Researcher: The target is a DUF732 domain-containing protein from Mycobacterium sp. 1245111.1: MGATLTAIALQGLLWFSTPTAHADPIDDRFLAALQSRQITYKSAEAAIAAAHQVCTELGEGRTKADVAQEVIDRSGLDPYHAGYFVGASVGAYCPQFSD

The starting antibody Fv, with heavy (HC) and light (LC) chains each numbered sequentially, is: VH: QVQLLQSGAELVRPGSSVKISCKASGYTFTYHLIHWVKQRPGQGLEWIGQIFPGDGDTHYNGNFRDKATLTADKSSSTAYMHLSSLTSEDSAVYFCARDDILFSRMRYWGQGTLVTVSA VL: DIQMTQSPASLSVSVGETVTITCRASENIGRRLIWYQQKQGKSPQLLVYAVSNLADGVPSRFSGSGSGTQYSLKINSLQSEDFGSYYCQHYRGYTYTFGAGTKLEIK

Modeller: All structures and binding effects here are computed, not measured.

Researcher: Is HC leucine 102 to tyrosine predicted to improve on the starting design?

Modeller: No, it is a large step backward. In CDR-H3, Leu102 packs against target Gln53, Val54 and Val71, whereas the mutant has no reliable pose. A bulky, hydroxyl-bearing ring probably fits this valine patch poorly.

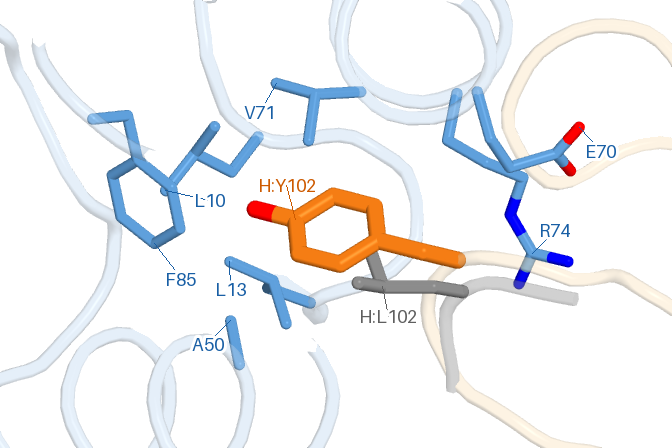
HC leucine 102 to tyrosine near target Ala50, Glu70, Val71 and Arg74, with the old side chain gray, the new one orange and target residues blue. Here and below, any dashes link polar atoms that lie close in one sampled model; the text counts only contacts that most of the models share.

Researcher: Could HC histidine 59 to glutamine cost the binder some grip?

Modeller: No, the predicted grip stays about the same. This CDR-H2 histidine only grazes target Lys42, and glutamine makes no lasting contact, so little seems at stake. The starting design remains the incumbent.

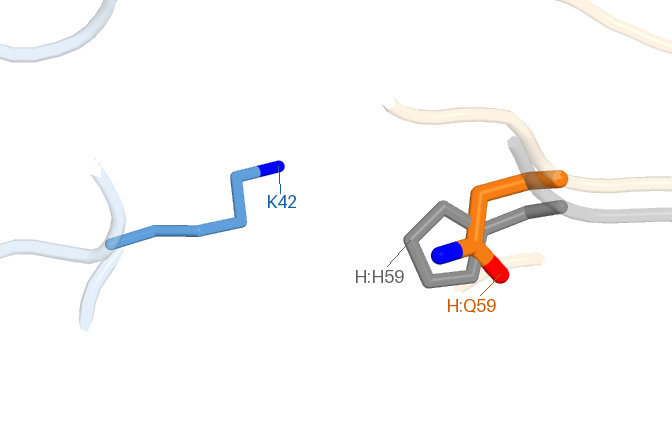
HC histidine 59 to glutamine beside target Lys42.

Researcher: Does HC leucine 102 to glutamine improve binding?

Modeller: No, predicted binding is far worse. Again no dependable pose replaces leucine's packing. Glutamine is similar in size but polar, suggesting that the target's valines need a hydrophobic partner.

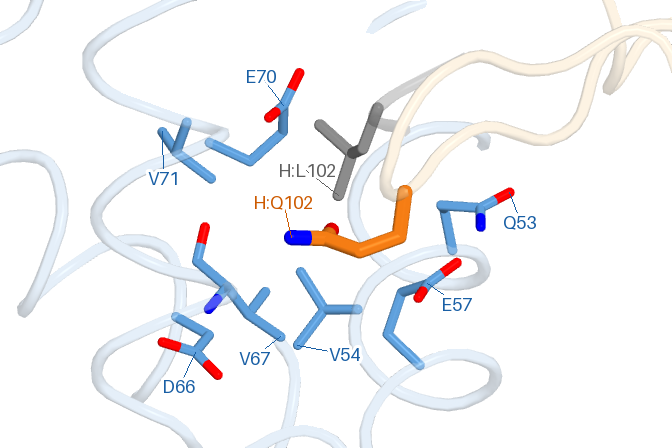
HC leucine 102 to glutamine, overlaid on the earlier pose, near target Gln53, Val54 and Val71.

Researcher: Say whether HC glycine 54 to alanine hurts or helps.

Modeller: It hurts predicted binding. Glycine in CDR-H2 just brushes target Glu45. Alanine packs against it, but neighbouring HC Asp55 stops packing on target Ser43. The added methyl may nudge the loop out of place.

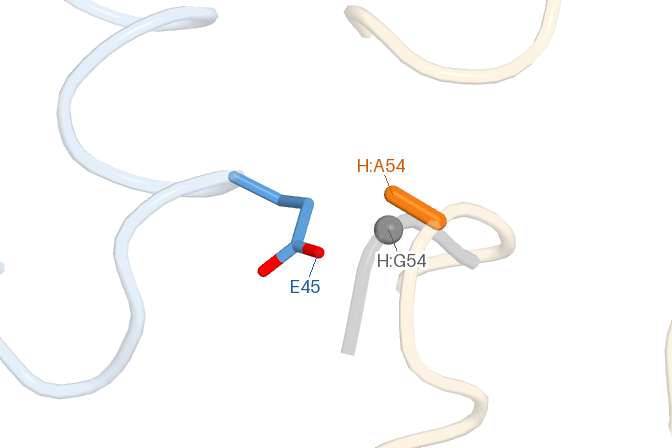
HC glycine 54 to alanine beside target Glu45.

Researcher: Is the expected effect of HC tyrosine 31 to aspartate on affinity positive, negative or null?

Modeller: Essentially null, so the incumbent stays. The CDR-H1 tyrosine lies against target Ile48, Ala49 and His52. Aspartate keeps Ala49 and hydrogen-bonds to His52, while HC Asp99 gains a salt bridge to target Arg74. Polar gains may offset the lost packing.

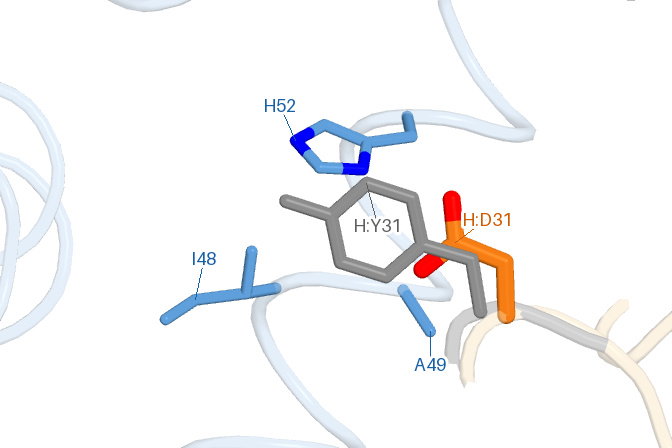
HC tyrosine 31 to aspartate near target Ile48, Ala49 and His52.

Researcher: Would HC aspartate 100 to tyrosine be preferred over the incumbent?

Modeller: Yes, it is predicted to bind better and becomes the incumbent. Both residues pack on target Gln53 from CDR-H3. Tyrosine removes a like charge near target Glu57, but HC Arg107 loses its salt bridge to target Glu60, so the contacts leave the cause unclear.

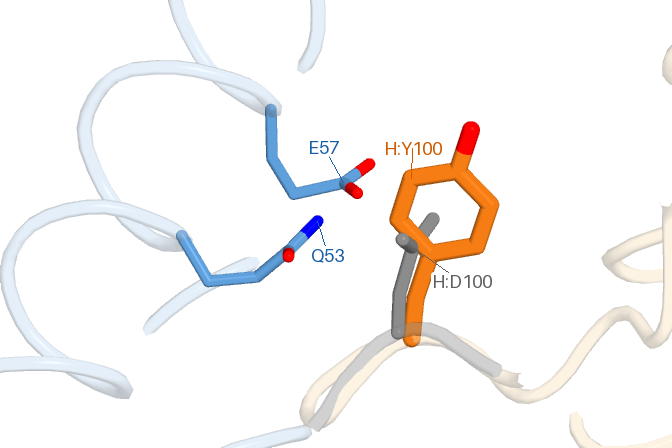
HC aspartate 100 to tyrosine near target Gln53 and Glu57.

Researcher: Is HC phenylalanine 103 to leucine, with LC tyrosine 49 to glutamine, a predicted improvement?

Modeller: No, a large step backward. Phe103 in CDR-H3 rests against target Glu57, Arg62, Val67 and Glu70, and LC framework Tyr49 hydrogen-bonds to target Glu60. With both aromatics replaced, no trustworthy pose emerges, and the blame cannot be divided.

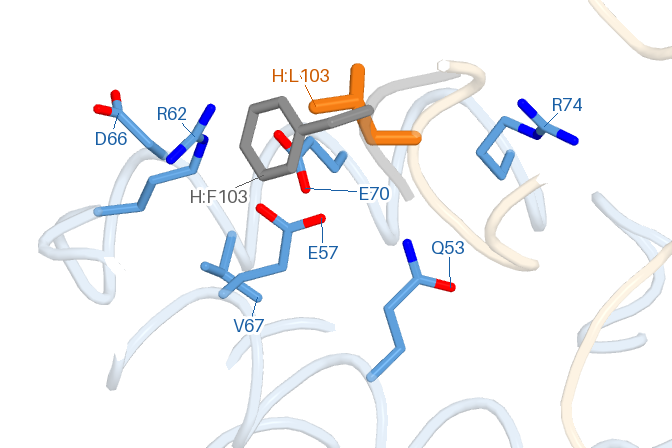
HC phenylalanine 103 to leucine near target Glu57, Arg62, Val67 and Glu70.

Researcher: Could HC phenylalanine 103 to tyrosine weaken the grip?

Modeller: Yes, the modelled grip loosens. The pose shifts, leaving the ring packed only on target Glu70, without the former backbone hydrogen bond to it. The site may lack room for a hydroxyl.

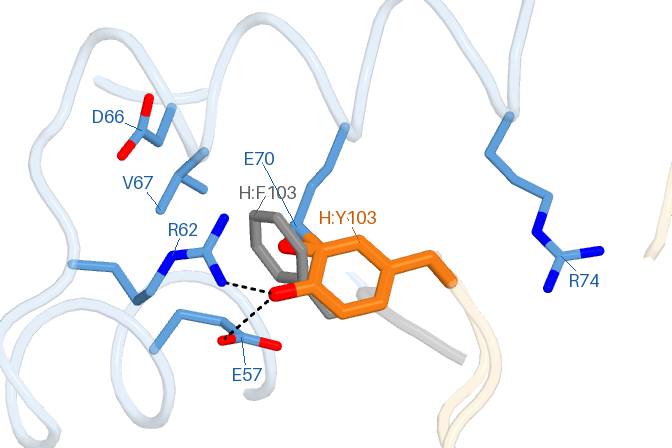
HC phenylalanine 103 to tyrosine near target Glu57, Arg62, Val67 and Glu70.

Researcher: Does HC leucine 102 to valine improve binding?

Modeller: No, it is predicted to be much worse. In the incumbent, leucine packs on target Gln53, Val54 and Glu70. Valine trades Val54 for Glu57 and adds a backbone hydrogen bond to Gln53. Hydrophobicity alone seems insufficient without leucine's reach and shape.

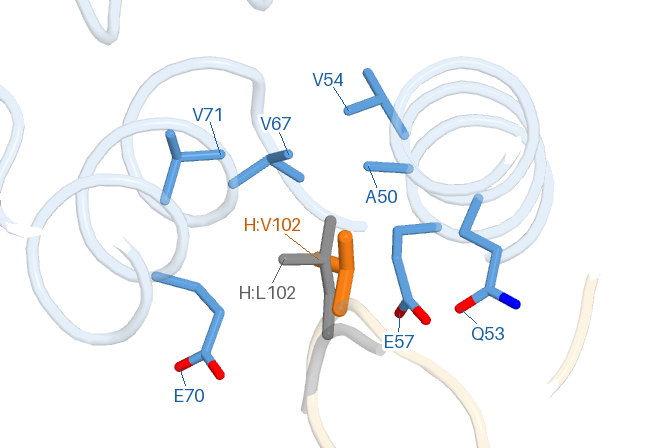
HC leucine 102 to valine near target Gln53, Val54, Glu57 and Glu70.

Researcher: Does HC leucine 33 to aspartate, with HC tyrosine 100 to glutamate, hurt or help?

Modeller: The pair helps predicted binding, and both substitutions carry forward. Position 33, in CDR-H1, has no stable target contact either way. Glu100 hydrogen-bonds to target Gln53, where tyrosine only packed, and a carboxylate suits that amide. Neither substitution can be credited alone, but negative charge at 100 is evidently tolerated.

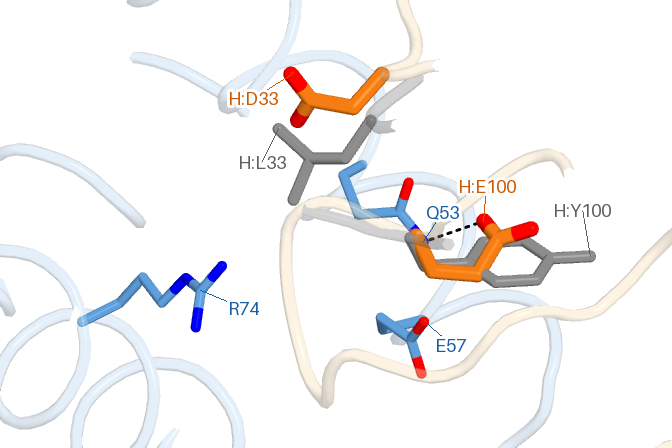
HC tyrosine 100 to glutamate and HC leucine 33 to aspartate, with target Gln53, Glu57 and Arg74.

Researcher: What effect on affinity is expected from LC asparagine 53 to serine?

Modeller: A positive one, making this mutant the incumbent. The CDR-L2 asparagine hardly reaches target Arg62, whereas serine hydrogen-bonds to it. LC Arg31 also gains salt bridges to target Asp66 and Asp73, although LC Asp56 approaches the like-charged target Glu60. The compact hydroxyl may let the light chain settle more favorably.

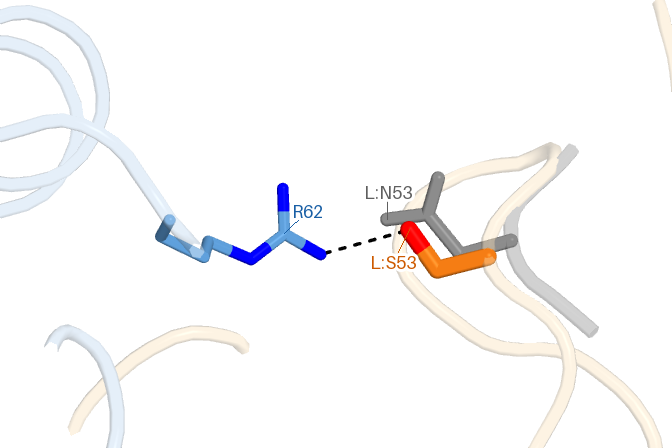
LC asparagine 53 to serine beside target Arg62.

Researcher: Would HC aspartate 33 to proline be preferred for engaging the target?

Modeller: Yes, it binds better in the model and takes over as incumbent. The contacts do not explain this: neither residue steadily touches the target, HC Ile101 loses a backbone hydrogen bond to target Arg74, and LC Arg31 loses its bridge to target Asp73. Proline might help by stiffening CDR-H1.

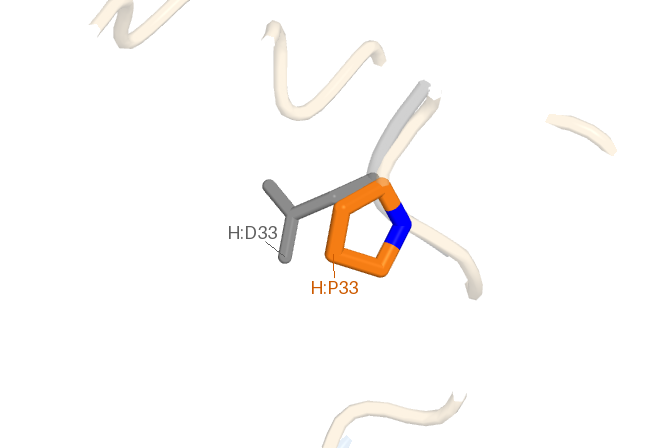
HC aspartate 33 to proline, with no target residue close enough to draw.

Researcher: Is HC threonine 30 to asparagine predicted to beat the incumbent?

Modeller: No, they are roughly equal, and threonine stays. It skims target Ala49 from CDR-H1, while asparagine holds no contact. LC Arg31 gains salt bridges to target Glu70 and Asp73 without evident benefit.

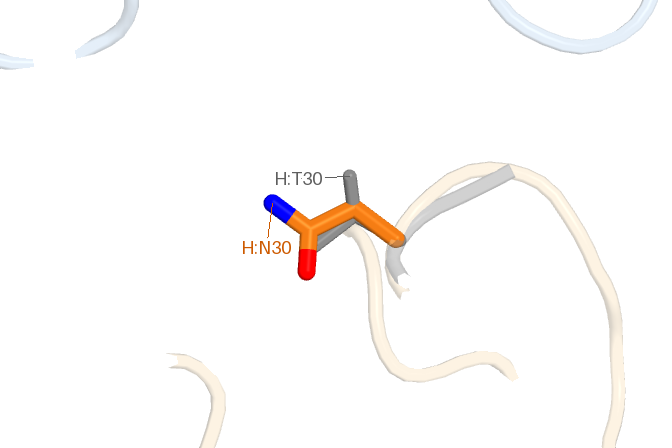
HC threonine 30 to asparagine, with no target residue within drawing range.

Researcher: Could HC phenylalanine 103 to leucine, on its own, cost some grip?

Modeller: Yes, the predicted grip loosens. Leucine keeps target Arg62 and Glu70 but loses packing on Glu57, Asp66 and Val67, and its backbone hydrogen bond moves from Glu70 to Glu57. HC Arg105 also loses its bridge to target Glu57. Despite new backbone bonds to target Arg74 elsewhere, leucine seems a poor replacement for the broad, flat ring.

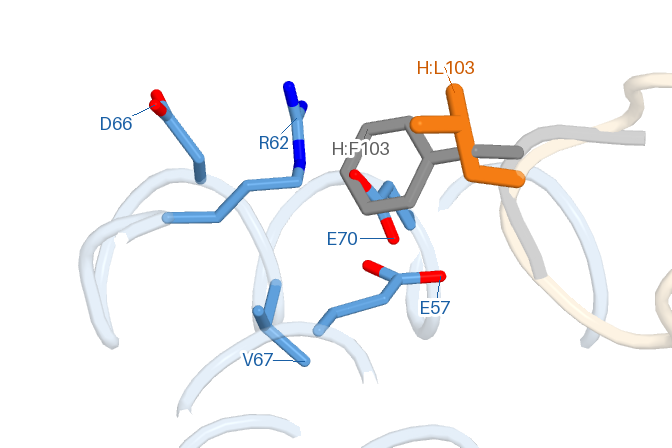
HC phenylalanine 103 to leucine among target Glu57, Arg62, Asp66, Val67 and Glu70.

Researcher: Does HC isoleucine 101 to glycine, with LC serine 53 to asparagine, improve binding?

Modeller: No, computed binding is far worse. Ile101 in CDR-H3 covers target Ala49, Ala50 and Gln53, while glycine offers only a backbone hydrogen bond to target Arg74. Asparagine gives up the bond to target Arg62, undoing an earlier gain. Both losses plausibly contribute.

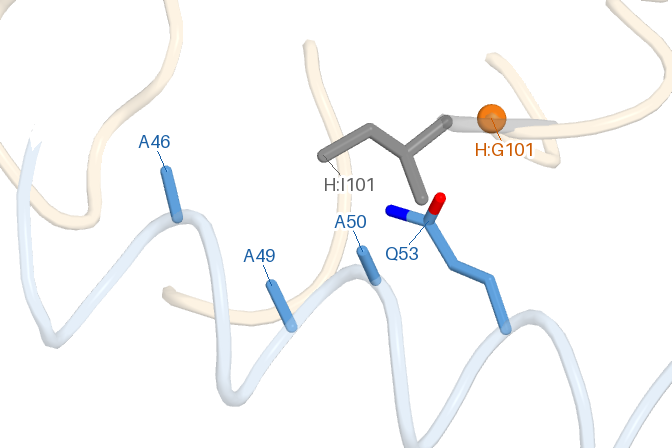
HC isoleucine 101 to glycine near target Ala46, Ala49, Ala50 and Gln53.

Researcher: Say whether HC tyrosine 31 to isoleucine, with LC tyrosine 91 to tryptophan, hurts or helps.

Modeller: It hurts predicted binding badly. Isoleucine packs on target Glu45 and Ala49, abandoning Ile48 and the hydrogen bond to His52. In CDR-L3, tryptophan extends tyrosine's contact with target Arg74 to Glu70 and Asp73. The pose shifts, and HC Phe52 loses its packing on target Glu45, Ala46 and Ala49. Either substitution could be responsible.

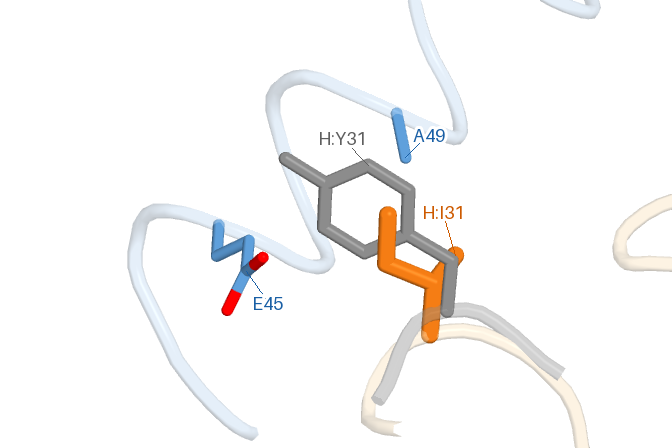
HC tyrosine 31 to isoleucine near target Glu45 and Ala49, with the old binder overlaid on the new pose.

Researcher: Is the expected effect of HC arginine 105 to proline positive, negative or null?

Modeller: Strongly negative. This CDR-H3 arginine forms salt bridges with target Glu57 and Glu60, and the mutant has no convincing pose. Proline removes the complementary charge and may also distort the loop.

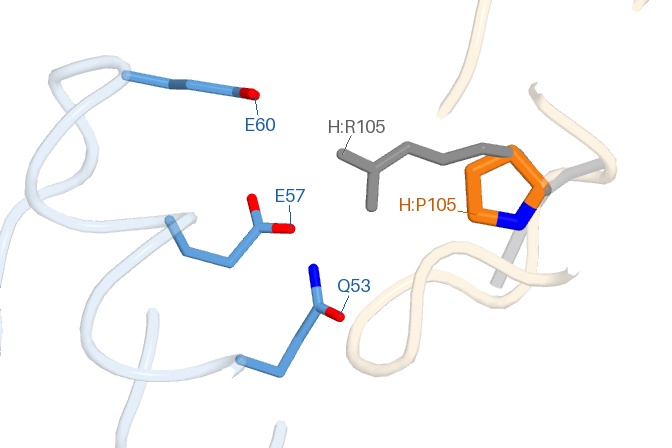
HC arginine 105 to proline, overlaid on the earlier pose, near target Gln53, Glu57 and Glu60.

Researcher: Which design comes out best?

Modeller: The one carrying HC leucine 33 to proline, HC aspartate 100 to glutamate and LC asparagine 53 to serine. It has a confidently modelled interface and far better predicted binding than the start: VH: QVQLLQSGAELVRPGSSVKISCKASGYTFTYHPIHWVKQRPGQGLEWIGQIFPGDGDTHYNGNFRDKATLTADKSSSTAYMHLSSLTSEDSAVYFCARDEILFSRMRYWGQGTLVTVSA VL: DIQMTQSPASLSVSVGETVTITCRASENIGRRLIWYQQKQGKSPQLLVYAVSSLADGVPSRFSGSGSGTQYSLKINSLQSEDFGSYYCQHYRGYTYTFGAGTKLEIK

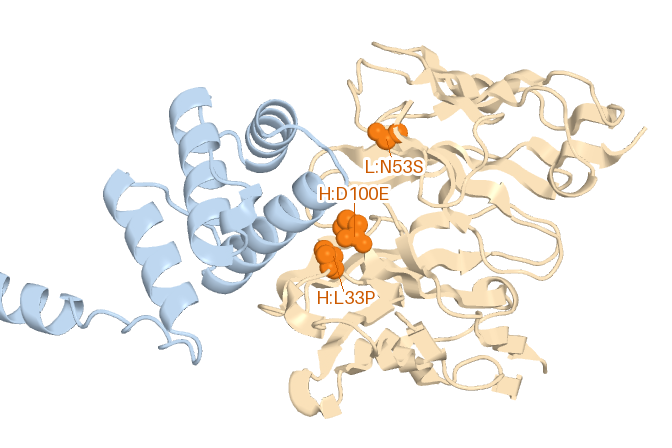
The final complex, with the target pale blue, the binder pale orange and side chains differing from the start as orange spheres.

Researcher: What does this target want from a binder?

Modeller: The predictions favor a closely fitted hydrophobic CDR-H3 against its helices: HC Ile101 over target Ala49 and Ala50, HC Leu102 against target Val54 and Val71, and HC Phe103 between target Glu57, Arg62, Val67 and Glu70. Alongside, HC Phe52 covers target Glu45, Ala46 and Ala49.

Around that core they favor polar partners: HC Arg105 for target Glu57 and Glu60, HC Glu100 for target Gln53, LC Ser53 for target Arg62, and tyrosine or aspartate at HC 31 for target His52. Proline is favored at HC 33, apparently indirectly.

They disfavor bulkier, shorter or polar replacements at HC 102, tyrosine or leucine at HC 103, alanine at HC 54 and proline at HC 105.